Q: What surface does this minibinder cover on its target, the molybdopterin synthase catalytic subunit from Alphaproteobacteria?

The target sequence: MHINITKDDFDVNAELYKFNQNISNHGAVSIFIGKVRPEQDLKSMQIDCYPEMAQKEVRNIAEISSAKWSLDAVTVVHRYGLLKPNDNIVIVITGSGHRSDCMKANEFIMDFLKSAAPFWKKEIYSDKEIWIEQNQGDLEKLYEWNKI

The starting binder: VKEKIKKALEAALEAREKFDTNPEEAKKIAEKLLEEVRKFKKEVLKDAGKTKDSKVVFLLFQIFWIVADSDDVDKAKEYMEKIFKRLQRILSQ

The predicted pose of the binder on its target:
């Protein structure tokens, strides 16, 4: 299992090569690559995290996914810091004896990374900056949910 | 599990309110709740198909971890607020 939370760019081909060298016997591999979309006027993306917490949390979800879908191997590399349009953000590689298992496991890990992992993304445009998780709602809705 | 999540959320909101005026009290609340959240985090994640509940539990754990373990009060407050906004988004889905 390879989990790397890093400021450094990574080479997709190198990660896949390393993944295949460590695995002798699997029938299927699933690869997801997330990139910074080159939106109009987008200058950069800032990704913040606590790297030690992010490392632990991502490893935890990868271990759960590996156990649930009987994975042979898992790689997750996720960047933080300042990224530019078209930069790689994340790669998730899952290997299993069966196509459905490795694809479902990859989707589960990505769902966590997009919604609950401790990464906060800010898009920086020429005239504004937007945190991607910024909602117009406030904590009142959260308080009402808790009453239910 | 649902009732435990509600109780932990109430504690997280209390820690947030106290964090502005008394960070050391907020830290005590977070330290007390970390062990409880770890217990039901393990239980909830056995049922990985309940993705919304597991996301909420991960976010609550992150809040308590940051409040309890951070040495930088200003940075801890900044990240705690970001996590609360993410939690609100998930709960409104």
């Amino acid at each position: 299992m390879h989990i790397n939370i890093t400021k450094d760019d990574f080479d997709v081909n190198a990660e896949l090569y390393k993944f295949n060298q460590n695995i002798s016997n699997h029938g299927a591999v699933s690869i997801f690559i997330g990139k910074v979309r080159p939106e109009q006027d987008l200058k950069s993306m800032q990704i913040d995290c606590y790297p030690e917490m992010a490392q632990k949390e991502v490893r935890n979800i990868a271990e759960i996914s590996s156990a649930k879908w009987s994975l042979d191997a898992v790689t997750v590399v996720h960047r933080y810091g300042l990224l530019k349009p078209n930069d790689n953000i994340v790669i998730v590689i899952t290997g299993s004896g069966h196509r459905s298992d490795c694809m479902k496991a990859n989707e589960f890990i990505m769902d966590f990374l997009k919604s609950a992992a401790p990464f906060w993304k800010k898009e920086i445009y020429s005239d504004k900056e937007i945190w991607i998780e910024q909602n117009q709602g406030d904590l009142e809705k959260l308080y009402e949910w808790n009453k239910i | 599990v649902k009732e435990k999540i509600k109780k932990a959320l109430e504690a997280a909101l209390e820690a947030r309110e106290k964090f502005d005026t008394n960070p050391e009290e907020a830290k005590k609340i977070a330290e007390k709740l970390l062990e409880e959240v770890r217990k039901f985090k393990k239980e909830v994640l056995k049922d990985a198909g309940k993705t919304k509940d597991s996301k909420v539990v991960f976010l609550l754990f992150q809040i308590f971890w940051i409040v309890a373990d951070s040495d930088d009060v200003d940075k801890a407050k900044e990240y705690m607020e970001k996590i609360f906004k993410r939690l609100q988004r998930i709960l409104s889905q």

A: It covers several helices and adjoining strands and loops. The target offers nonpolar side chains such as Met53, Ile61 and Phe112, the rings of Tyr50, Trp120 and Trp145, and the acids Asp48, Glu57, Asp111 and Glu133. All structures and binding effects here are computed predictions, not measurements.

Q: What does Lys2Glu do to the binder?

A: Predicted binding is about the same, so the starting design remains the baseline. Lys2, in the binder's opening loop, only grazes target Trp145. Glutamate makes no lasting contact and the pose shifts, but there seems little to lose here.

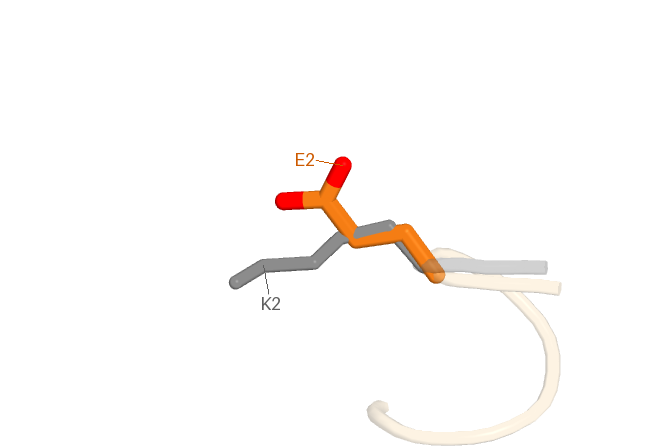
Lys2Glu, with the old side chain gray and the new one orange; target residues, blue in close-ups, are too distant to appear. The close-ups each come from a single predicted structure, whose polar contacts are dashed; the text counts only contacts that most of the models share.

Q: And Lys85Asn, in helix 4?

A: This variant is a better predicted binder and becomes the baseline. The lysine has no steady partner, whereas the shorter asparagine hydrogen-bonds to target Asn135, plausibly a good match of amides. Elsewhere, binder Leu13 and Glu17 engage target Tyr143, and binder Phe58 reaches target Ile64.

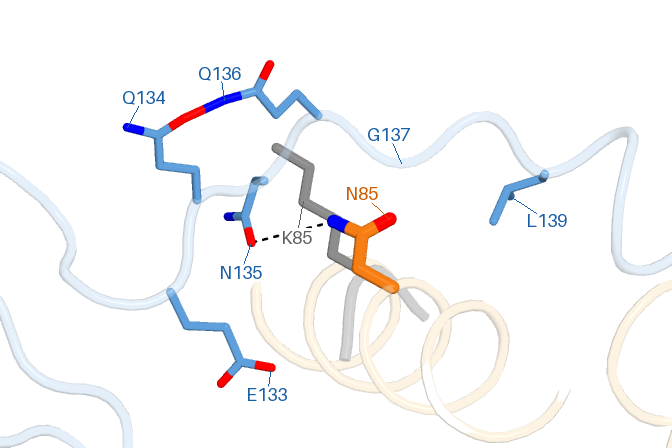
Lys85Asn beside target Gln134, Asn135 and Gln136.

Q: How does Gln62Arg + Ile83Met + Gln88Lys fare?

A: It comes out far behind in the prediction. In the baseline, binder Gln62 hydrogen-bonds to target Glu57 and the Ala116 backbone, binder Ile83 rests on target Trp120, and binder Gln88 bonds to the backbone of target Asp138. The variant has no reliable pose. Longer, charged replacements may spoil the glutamines' bonds, though no single mutation can be blamed.

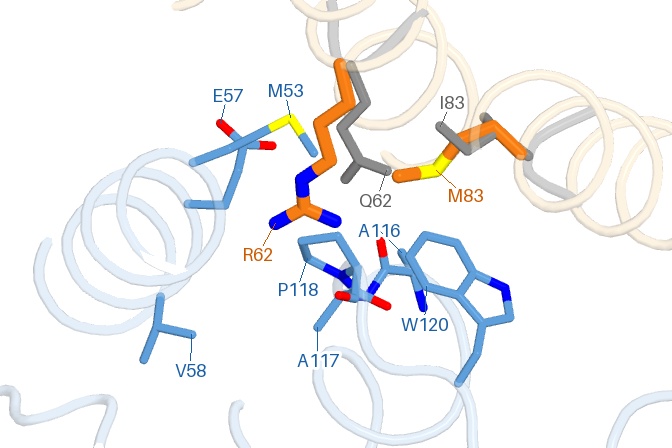
Gln62Arg + Ile83Met laid onto the earlier pose, near target Glu57, Ala116 and Trp120.

Q: What about Arg86Phe + Leu87Phe, in helix 4?

A: The pair is predicted to bind far worse and cannot be placed with confidence. Binder Arg86 hydrogen-bonds to the target backbone at Ala117 and Phe119, lies against Trp120 and forms a salt bridge with Glu133. Phenylalanine supplies neither the bonds nor the charge, a likely cost. Binder Leu87 only brushes target Leu142, but its replacement may also matter.

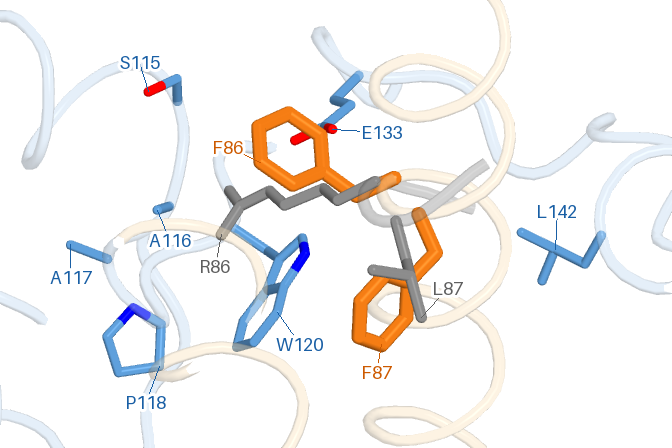
Arg86Phe + Leu87Phe on the earlier pose, with target Ala117, Trp120, Glu133 and Leu142.

Q: What happens with Tyr79Phe, in the same helix?

A: It comes out level in the prediction, and the baseline keeps tyrosine. Either ring sits against target Asp48, Cys49, Tyr50 and Trp120, suggesting that the ring matters more than the hydroxyl.

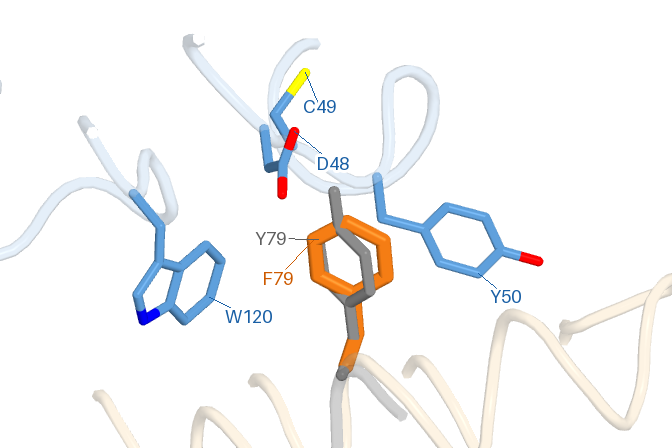
Tyr79Phe among target Asp48, Cys49, Tyr50 and Trp120.

Q: And Lys6Arg + Phe58Met?

A: That makes a poorer predicted binder. In helix 1, Lys6 lies against target Trp145, while arginine only skims Asn146. In helix 3, methionine keeps target Phe112 but trades Ile61 and Ile64 for Glu57 and Ala116. The pose shifts, and binder Lys50 replaces Lys55 as the salt-bridge partner of target Asp111. Either mutation could be responsible.

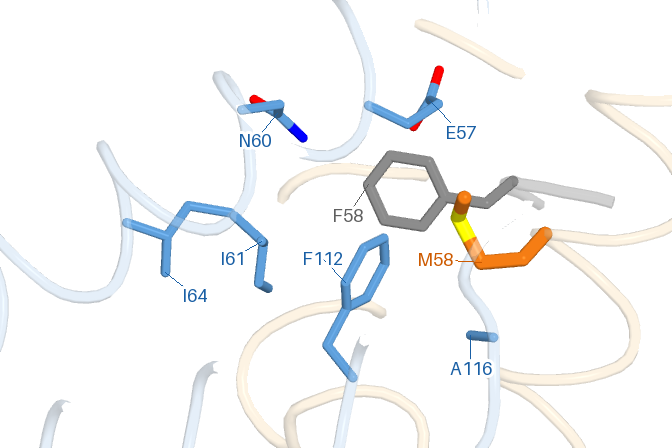
Phe58Met with target Glu57, Ile61, Ile64, Phe112 and Ala116.

Q: Where does Glu78Leu + Tyr79Arg land?

A: Far behind in the prediction, without a dependable pose. Binder Glu78 hardly meets target Trp131, while Tyr79 fits against target Tyr50 and Trp120. Exchanging that ring for a flexible, charged chain is the likelier cause, although the pair does not isolate it.

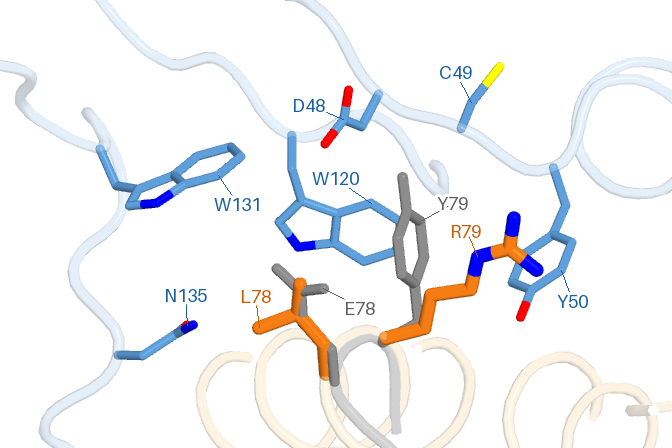
Glu78Leu + Tyr79Arg on the earlier pose, near target Asp48, Tyr50, Trp120 and Trp131.

Q: What does Tyr79Trp give?

A: A poorer predicted binder, whose placement is uncertain. Tryptophan is aromatic too, but its double ring may be too bulky for the space tyrosine fills beside target Tyr50 and Trp120.

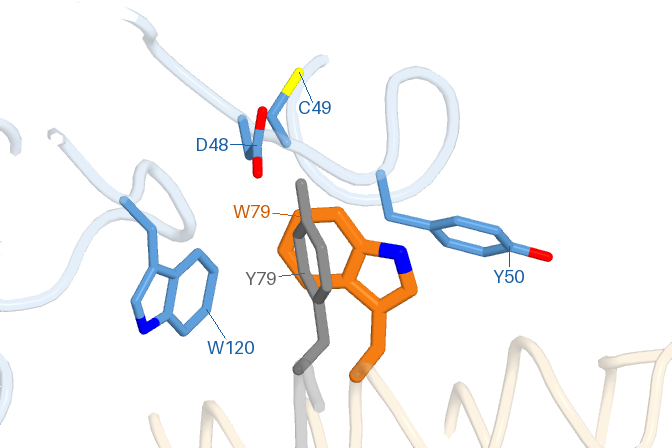
Tyr79Trp beside target Asp48, Cys49, Tyr50 and Trp120.

Q: And Tyr79Lys?

A: It is predicted to bind far worse, and no trustworthy pose emerges. Lysine could in principle pair with target Asp48, but charge apparently cannot replace a flat ring against target Tyr50 and Trp120.

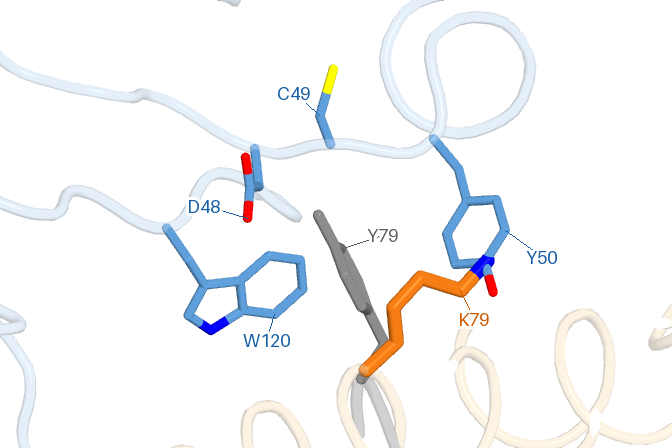
Tyr79Lys on the earlier pose, with target Asp48, Tyr50 and Trp120.

Q: How about Leu9Asn + Leu91Ala?

A: This variant comes out behind in the prediction, with its pose unresolved. The leucines, from helices 1 and 4, both lean on target Trp145, and Leu9 also meets target Asn146. Making one polar and the other small probably strips nonpolar cover from that ring.

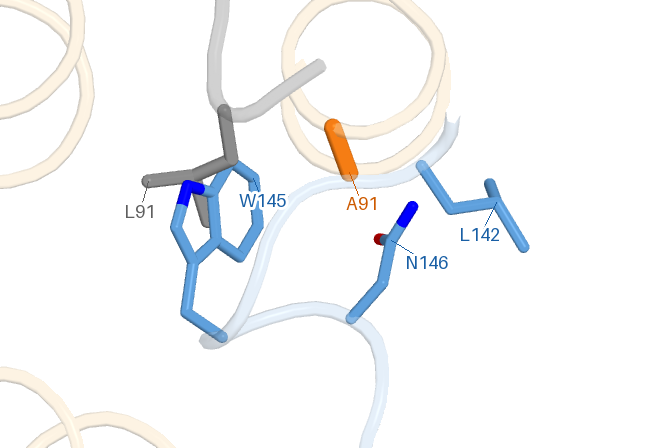
Leu91Ala near target Leu142, Trp145 and Asn146.

Q: What does Phe61Trp do in helix 3?

A: Predicted binding is essentially unchanged, so the baseline stays. Phenylalanine touches target Glu57, and tryptophan adds target Met53 and Pro118 in a different pose. Touching more residues does not necessarily improve an interface.

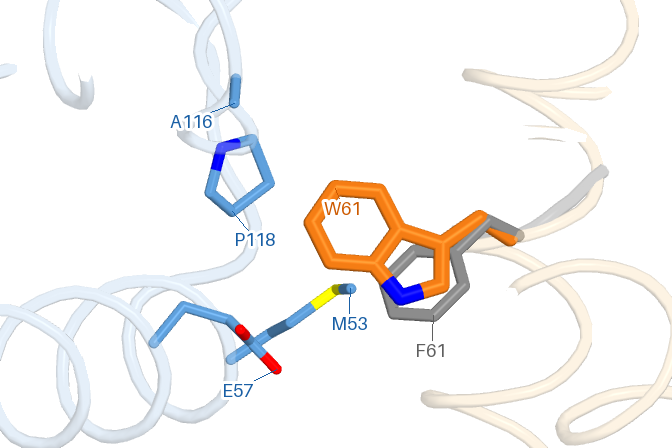
Phe61Trp with target Met53, Glu57 and Pro118.

Q: And Leu9Ile + Leu45Phe?

A: Together they are predicted to bind worse. In helix 2, phenylalanine extends the contact with target Ile64 to Asn60 and Ile61. Isoleucine, however, loses leucine's hold on target Trp145 and Asn146, and binder Lys6 and Glu17 lose target Trp145 and Tyr143, respectively. Loosening helix 1 may outweigh the added packing.

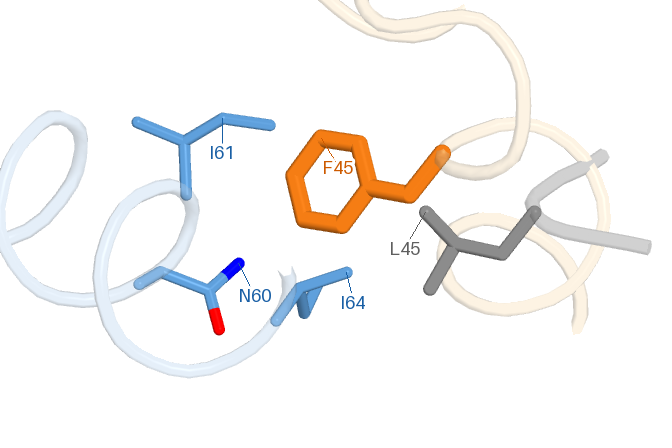
Leu45Phe beside target Asn60, Ile61 and Ile64.

Q: What comes of Glu10Ile + Lys55Gln + Tyr79His?

A: It is a poorer predicted binder. Isoleucine settles against target Asn146, and histidine hydrogen-bonds to target Asp48 and Tyr50 but no longer packs against Asp48 or Cys49. Glutamine still touches target Ser115, yet loses lysine's hydrogen bond there and its salt bridge to target Asp111. The new contacts apparently do not repay these losses, whose separate costs are unknown.

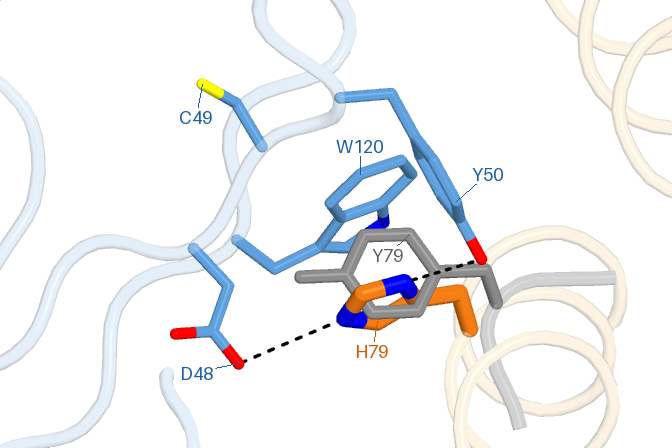
Tyr79His among target Asp48, Cys49, Tyr50 and Trp120.

Q: And Gly49Tyr + Trp65Val + Arg86Ile?

A: The prediction puts it far behind, with no convincing pose. Binder Gly49, in a loop, just reaches target Lys68, and binder Trp65 covers target Tyr50 and Met53. Tyrosine may strain the loop, valine offers less surface, and isoleucine cannot reproduce the polar bonds of binder Arg86. Any of these could contribute.

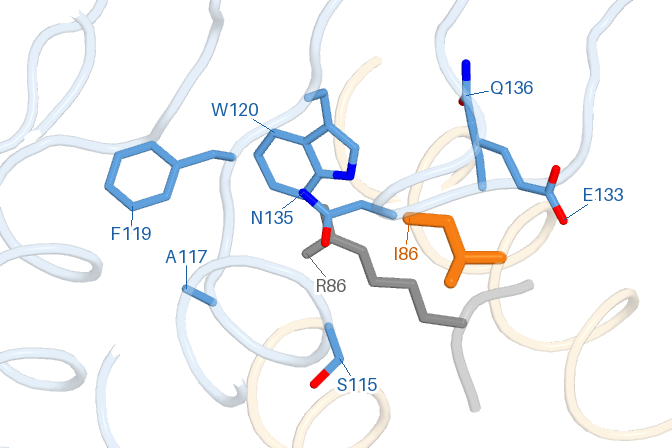
Arg86Ile near target Ala117, Phe119, Trp120 and Glu133.

Q: How does Glu10Leu + Phe40Leu compare?

A: It is predicted to bind better, and both mutations join the baseline. Binder position 10 only grazes target Asn146 before and after, and position 40, in helix 2, has no steady target contact. Binder Trp65 gains target Lys56 while some other packing is lost, so the contacts do not explain the result.

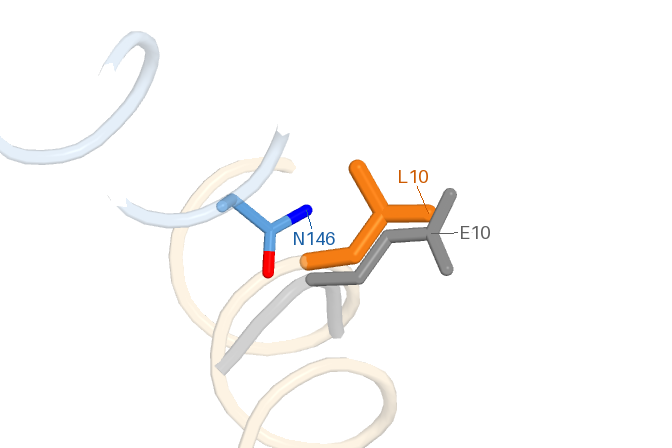
Glu10Leu beside target Asn146.

Q: What about Lys50Ile + Glu78Tyr?

A: It comes out far ahead in the prediction and becomes the baseline. The binder's loop lysine scarcely meets the target, whereas isoleucine nestles against target Phe108, Asp111 and Phe112. Binder Glu78 sits near the like charge of target Asp48, while tyrosine packs against that acid and hydrogen-bonds to it. Covering an aromatic patch and relieving repulsion could both help.

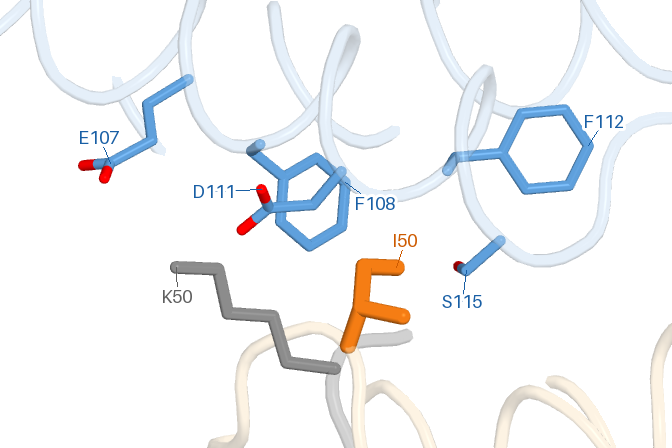
Lys50Ile with target Phe108, Asp111 and Phe112.

Q: And Leu33Tyr + Phe58Thr + Ser70Ile?

A: This is a better predicted binder, and all three are kept. Binder position 33 has no steady target contact either way. Threonine retains target Phe112 and Ala116 but gives up Ile61, which binder Leu45 now covers along with Ile64. In a loop, isoleucine replaces serine's hydrogen bond to target Tyr50 with packing, while binder Asp69 takes up a bond to that tyrosine. The benefit may come from this sharing of roles among neighbours.

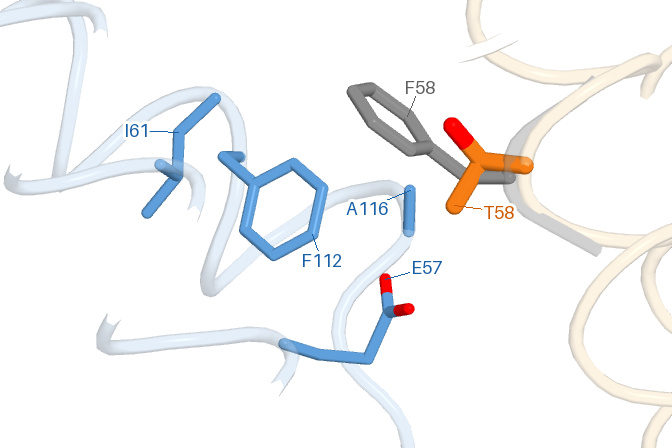
Phe58Thr near target Ile61, Phe112 and Ala116.

Q: Which design is best overall?

A: The one carrying Glu10Leu + Leu33Tyr + Phe40Leu + Lys50Ile + Phe58Thr + Ser70Ile + Glu78Tyr + Lys85Asn. It is predicted to bind far better than the start, with a confidently modelled interface.

Its sequence: VKEKIKKALLAALEAREKFDTNPEEAKKIAEKYLEEVRKLKKEVLKDAGITKDSKVVTLLFQIFWIVADIDDVDKAKYYMEKIFNRLQRILSQ

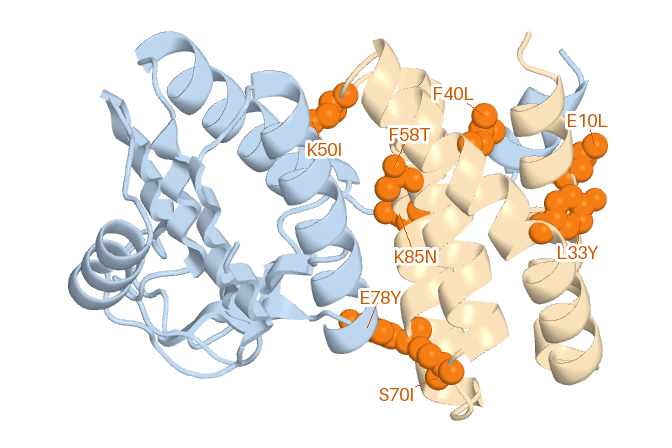
The whole final complex, with the target pale blue, the binder pale orange and side chains that differ from the start as orange spheres.

Q: What does this target want from a binder?

A: The predictions favor tyrosine or phenylalanine at binder position 79, against target Tyr50 and Trp120, and asparagine at 85, by the target loop around Asn135. Single mutations support both choices.

Combined mutations give less certain guidance. They favor keeping binder Arg86, Gln62 and Gln88 for hydrogen bonds to the target backbone, and binder Leu9 and Leu91 over target Trp145. They also favor binder Ile50 on target Phe108 and Phe112, binder Tyr78 at target Asp48, and binder Ile70 on target Tyr50. Binder position 58 need not be aromatic, at least alongside its accompanying mutations.

The predictions argue against a positive charge or an oversized ring at binder position 79 and, more tentatively, against a nonpolar replacement for binder Arg86, an acid facing target Asp48, or loosening helix 1 from target Trp145.